Q: What is the target, and where does the binder sit on it?

Target sequence: MFMRSASGPFFIQSTHFFIMHRVFIYGSLKTNEMNSFHMADESHGKAVFIGKGRTSKKWPVIFVDYKEYTHFPAMIYQEGIGHQVEGEIWELDDKFLKWLDEFEGHPDLYCRKTMQITHEDNSKEETCYIYVFMKFTGNVSESSTFLRSYNSAECGRPYKVT

Starting binder: MRKIRLTKKEIQALFEEFFDLRYELVQFRRRGGSLRAMRRTLRELRRFMKKIEFLIENVASEAVAQAFRDLYAALVDMEAEIERLIREAERRQ

A: It is a gamma-glutamylcyclotransferase family protein from the sea cucumber Holothuria leucospilota. The site spans two target stretches, roughly Thr31 to Ser43 and Ser152 to Pro158, which the 93-residue minibinder meets mainly through helices 1 and 3. All structures and effects on binding here are computed predictions, not measurements.

Q: The starting binder is our template, the design we mutate and compare against. Does the variant with glutamate in place of both Lys8 and Gln12, and methionine in place of Arg31, weaken or strengthen the association?

A: It is predicted to weaken it, with no reliable placement of the binder. In the template, Lys8 forms a salt bridge with target Asp41, Gln12 rests against target Phe37, and Arg31 has no lasting contact. Glutamate at position 8 may repel that aspartate.

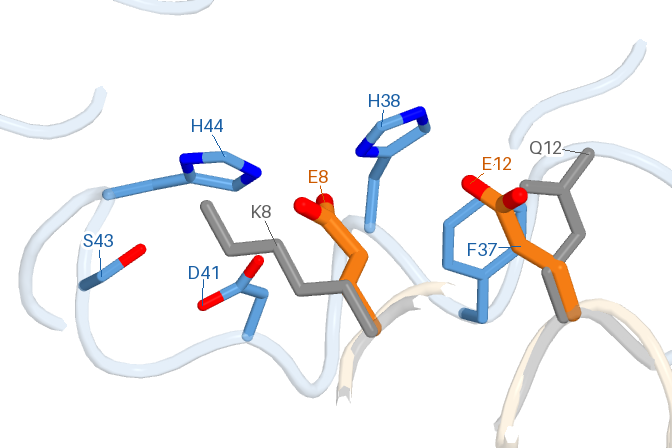
Glutamates in place of Lys8 and Gln12, overlaid near target Phe37 and Asp41, with old side chains gray, new ones orange and target residues blue. The close-ups each come from a single predicted structure, whose polar contacts are dashed; the discussion ignores those that don't recur across predictions.

Q: True or false: methionine in place of Phe19 with asparagine in place of Leu71 changes binding very little.

A: False; predicted binding deteriorates. Phe19, on helix 1, lies against target Met34, Ser152 and Pro158, and Leu71, on helix 3, against target Asn32. The variant's position is too uncertain to show what goes wrong.

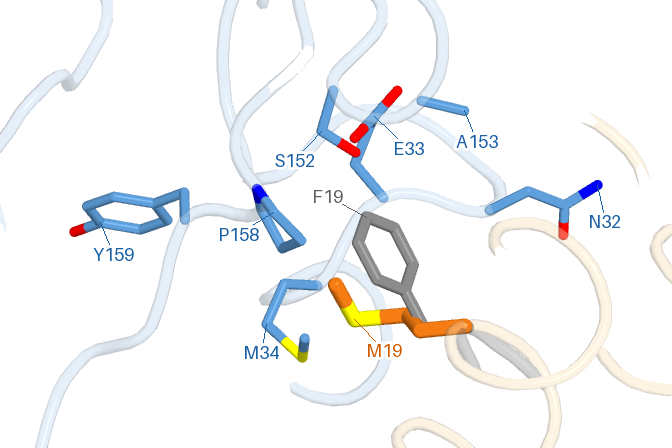
Methionine in place of Phe19, overlaid near target Met34, Ser152 and Pro158.

Q: What do proline in place of Lys8, leucine in place of Ala63 and isoleucine in place of Leu71 do to the interaction?

A: They loosen it in the prediction, leaving no clear docking. Proline cannot bridge to target Asp41 and may distort helix 1, while leucine may crowd target Ala40 and Glu42, where Ala63 fits.

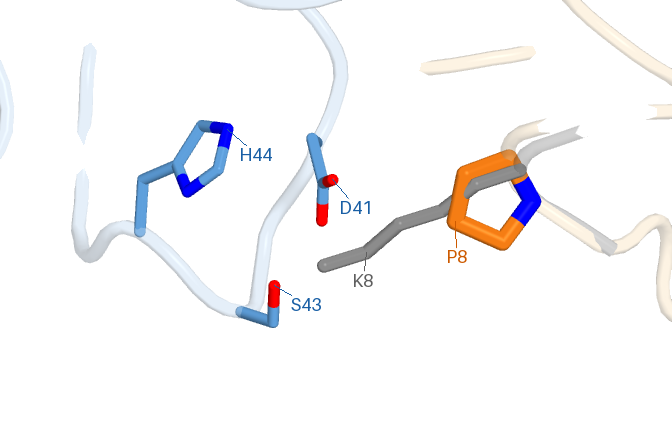
Proline in place of Lys8, overlaid near target Asp41 and Ser43.

Q: Do glutamine in place of Phe15, isoleucine in place of Val26 and methionine in place of Arg30 weaken or strengthen the association?

A: They weaken the modelled association, and the new contacts are uncertain. Along helix 1, Phe15 covers target Ser36 and Phe37, Val26 meets target Ala153, and Arg30 pairs with target Glu154. Losing either the ring or the charge could be responsible.

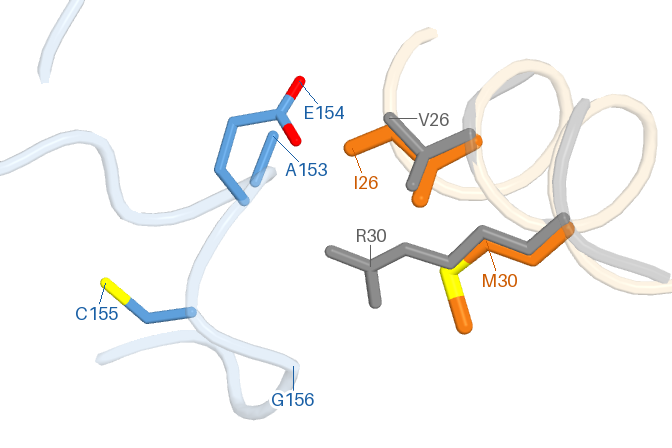
Methionine in place of Arg30 and isoleucine in place of Val26, overlaid near target Ala153 and Glu154.

Q: True or false: glutamate in place of Lys8, methionine in place of Phe19 and tryptophan in place of Arg22 make little difference.

A: False; computed binding worsens, and no dependable arrangement emerges. Arg22 forms a salt bridge with target Glu33 and hydrogen bonds with the target's Ser152 and Asn32 backbone. Bulky, uncharged tryptophan probably cannot sustain that network.

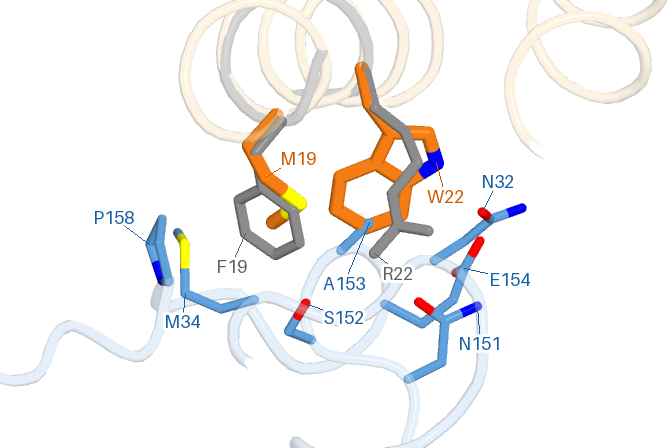
Methionine in place of Phe19 and tryptophan in place of Arg22, overlaid near target Asn32, Met34 and Ser152.

Q: What happens with glutamate in place of Gln12, methionine in place of Phe19 and leucine in place of Val64?

A: The predicted interaction tightens greatly, and this becomes the template. Met19 keeps target Met34 and trades target Ser152 and Pro158 for Glu33, while binder Val26 gains target Glu154. Glu12 still meets target Phe37, and Leu64, like valine, grazes target Ala40. Flexible methionine may fit better, but it also appears in two losing variants, so no mutation earns the credit alone.

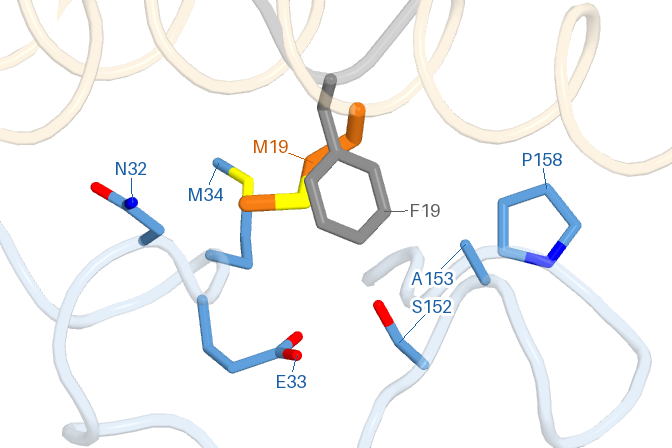
Methionine in place of Phe19, near target Glu33 and Met34.

Q: Does asparagine in place of Arg30 with lysine in place of Asp70 weaken or strengthen the association?

A: It is expected to weaken it sharply. Asn30 loses arginine's salt bridge and hydrogen bond to target Glu154, whereas Lys70, on helix 3, keeps the contacts with target Thr31 and Asn32. The lost bridge is the likelier cause, though the charge reversal may contribute.

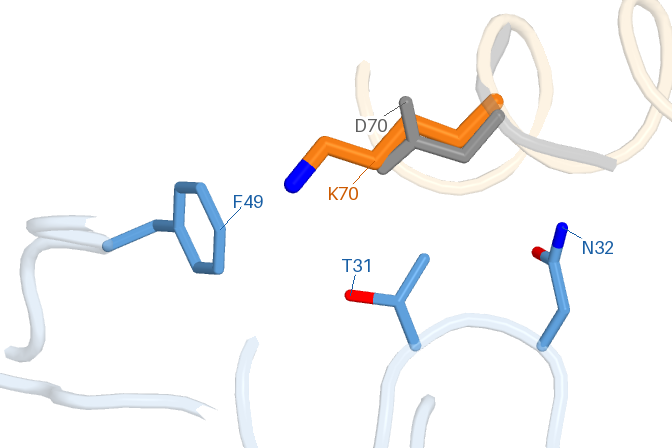
Lysine in place of Asp70, near target Thr31 and Asn32.

Q: True or false: aspartate in place of Ala67 with alanine in place of Leu71 hardly alters binding.

A: False; predicted binding falls steeply, without a trustworthy placement. Ala67 brushes target Asn32 and Ala40, so aspartate may bring a charge into a cramped spot. Alanine may also forfeit Leu71's packing against target Asn32.

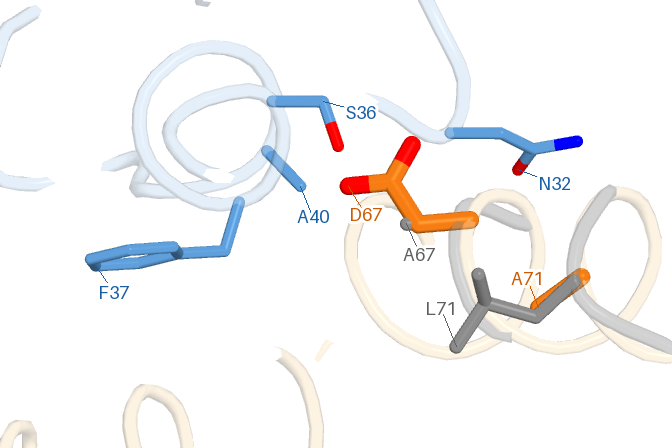
Aspartate in place of Ala67 and alanine in place of Leu71, overlaid near target Asn32 and Ala40.

Q: Say what valine in place of Phe15, lysine in place of Glu16 and leucine in place of Ser61 do.

A: They greatly loosen the modelled interaction and leave the docking unresolved. Phe15 lies against target Met34 and Phe37, Glu16 meets the same methionine, and Ser61, in a loop, skims target Ala40 and Glu42. Valine may be too small to cover the hydrophobic pair.

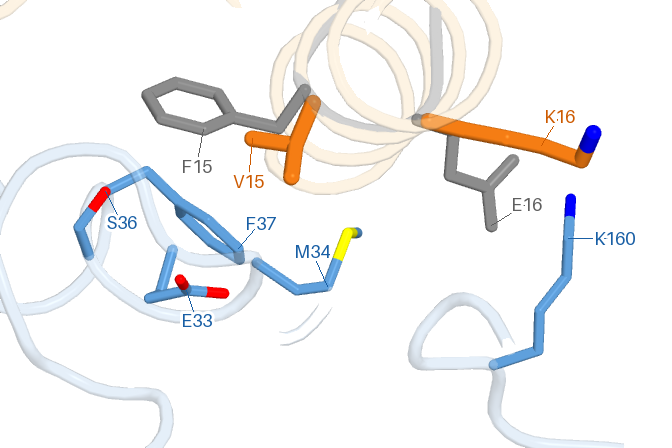
Valine in place of Phe15 and lysine in place of Glu16, overlaid near target Met34 and Phe37.

Q: Is the association weaker or stronger with glutamine in place of both Lys8 and Phe15, and tryptophan in place of Tyr23?

A: Much weaker, by prediction, with no settled binding geometry. The glutamines remove the charge facing target Asp41 and the ring facing target Met34 and Phe37. Tryptophan adds bulk where Tyr23 meets target Pro158. Any of these could hurt.

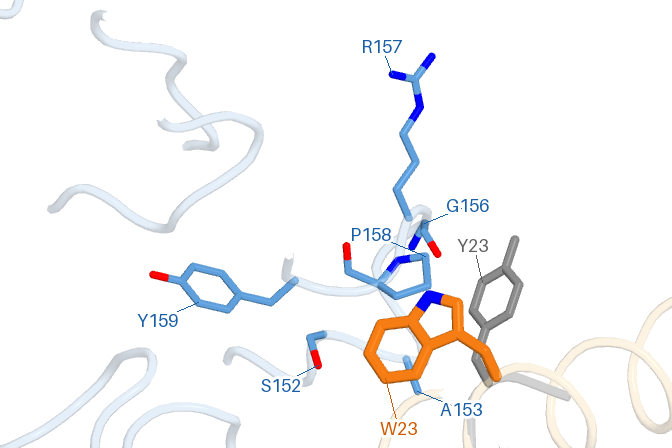
Tryptophan in place of Tyr23, overlaid near target Ala153 and Pro158.

Q: True or false: lysine in place of Arg30 with asparagine in place of Asp70 changes binding very little.

A: False; computed binding improves, and both enter the template. Lys30 packs less against target Glu154 but keeps the salt bridge and hydrogen bond. Asn70 retains target Thr31 and Asn32. These contacts suggest why the mutations are tolerated, but do not explain the gain.

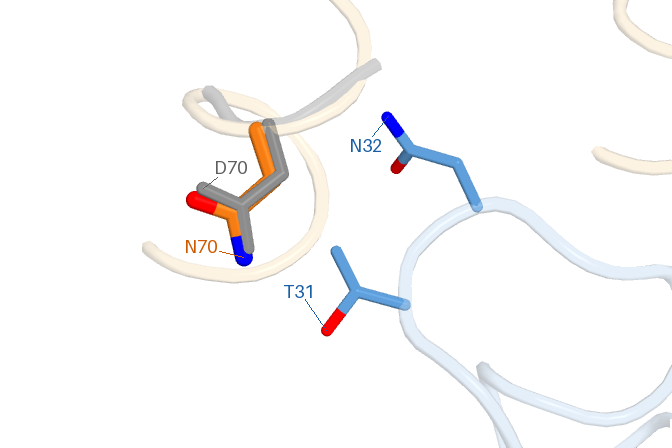
Asparagine in place of Asp70, near target Thr31 and Asn32.

Q: What do arginine in place of Glu44, aspartate in place of Asn70 and asparagine in place of Leu71 do?

A: They loosen the predicted interaction. Position 44, on helix 2, makes no regular contact, and position 70 keeps its partners. Asn71 exchanges packing against target Asn32 for a backbone hydrogen bond. Binder Arg22 shifts a hydrogen bond from target Ser152 to Asn151, possibly a poor trade.

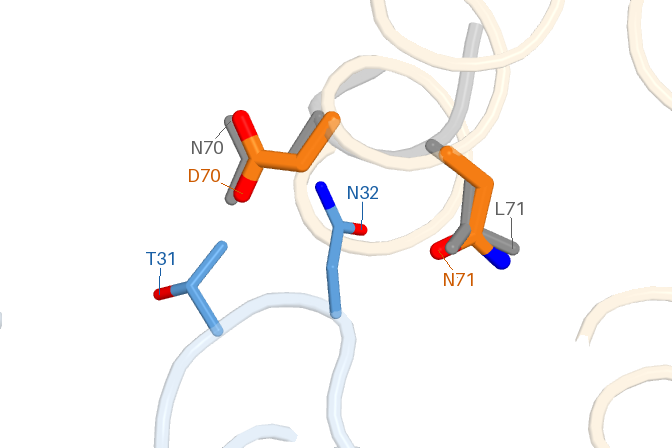
Aspartate in place of Asn70 and asparagine in place of Leu71, near target Thr31 and Asn32.

Q: Does serine in place of Leu25, again with aspartate in place of Asn70 and asparagine in place of Leu71, weaken or strengthen the association?

A: It strengthens it in the model, and all three carry forward. Positions 70 and 71 behave as in the previous variant, but Arg22 now bonds to both target Asn151 and Ser152. The two variants differ only at binder positions 25 and 44, neither in lasting contact with the target, so the effect is presumably indirect.

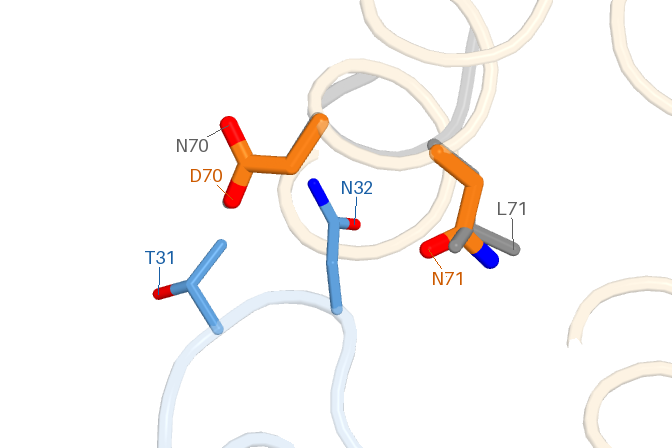
Aspartate in place of Asn70 and asparagine in place of Leu71, beside target Thr31 and Asn32.

Q: True or false: glutamate in place of Arg22, phenylalanine in place of Tyr23 and glutamine in place of Ala67 matter little.

A: False; predicted binding deteriorates badly, and the binder cannot be placed reliably. Tyr23 and Ala67 make only glancing contacts. The main suspect is Glu22, which would dismantle arginine's network and set a negative charge beside target Glu33.

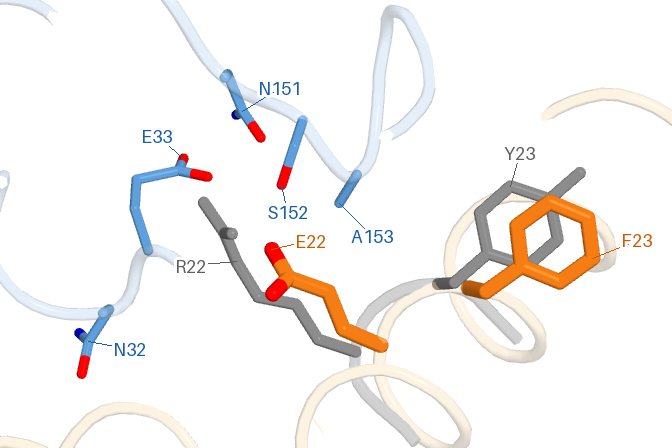
Glutamate in place of Arg22 and phenylalanine in place of Tyr23, overlaid near target Glu33 and Ala153.

Q: Say what tyrosine in place of Leu64 with valine in place of Ala67 does.

A: It tightens the computed interaction, giving a new template. Where leucine just reaches target Ala40, Tyr64 lies against target Phe37, Ala40 and Asp41, while Val67 still only skims that alanine. Binder Asn71 adds a hydrogen bond to target Asn32, and binder Ala63 loses target Glu42. The broad ring plausibly helps, though it is never tried alone.

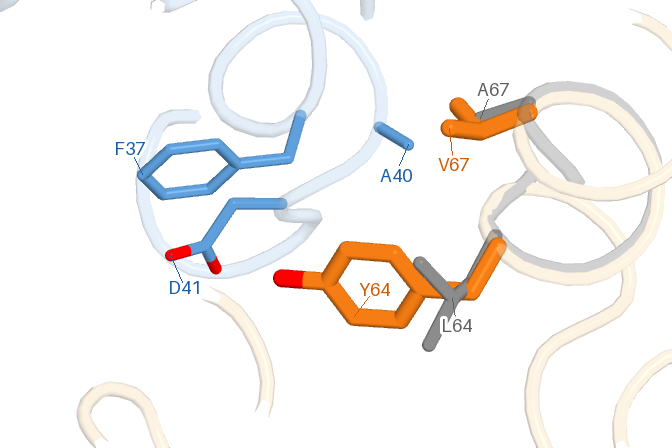
Tyrosine in place of Leu64 and valine in place of Ala67, near target Phe37, Ala40 and Asp41.

Q: Which design comes out best?

A: That latest template, which has a confidently modelled interface and is predicted to bind far better than the start. It carries Glu12, Met19, Ser25, Lys30, Tyr64, Val67 and Asn71, with position 70 back to aspartate.

Final sequence: MRKIRLTKKEIEALFEEFMDLRYESVQFRKRGGSLRAMRRTLRELRRFMKKIEFLIENVASEAYAQVFRDNYAALVDMEAEIERLIREAERRQ

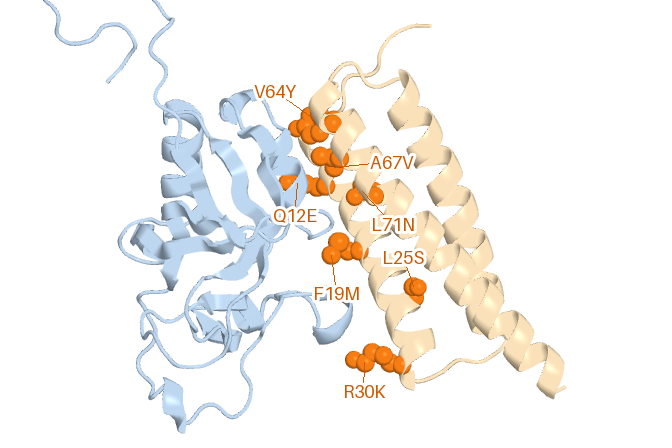
The final complex, with the target pale blue, the binder pale orange and side chains that differ from the start as orange spheres.

Q: What does this target want from a binder?

A: The predictions favor hydrophobic cover for target Met34 and Phe37, supplied by binder Ile11, Phe15, Met19 and Tyr64. They favor arginine at binder position 22, linking both target stretches, and positive side chains at 29 and 30 facing target Glu154. In the final model, binder Glu16 and Asp20 pair with target Arg157, while binder Asp70 and Asn71 hydrogen-bond to target Asn32.

Because mutations come in groups, the warnings are inferences. The predictions disfavor replacing binder Lys8 or Arg22, making Phe15 small or polar, removing the positive charge at 30, and putting aspartate or glutamine at 67.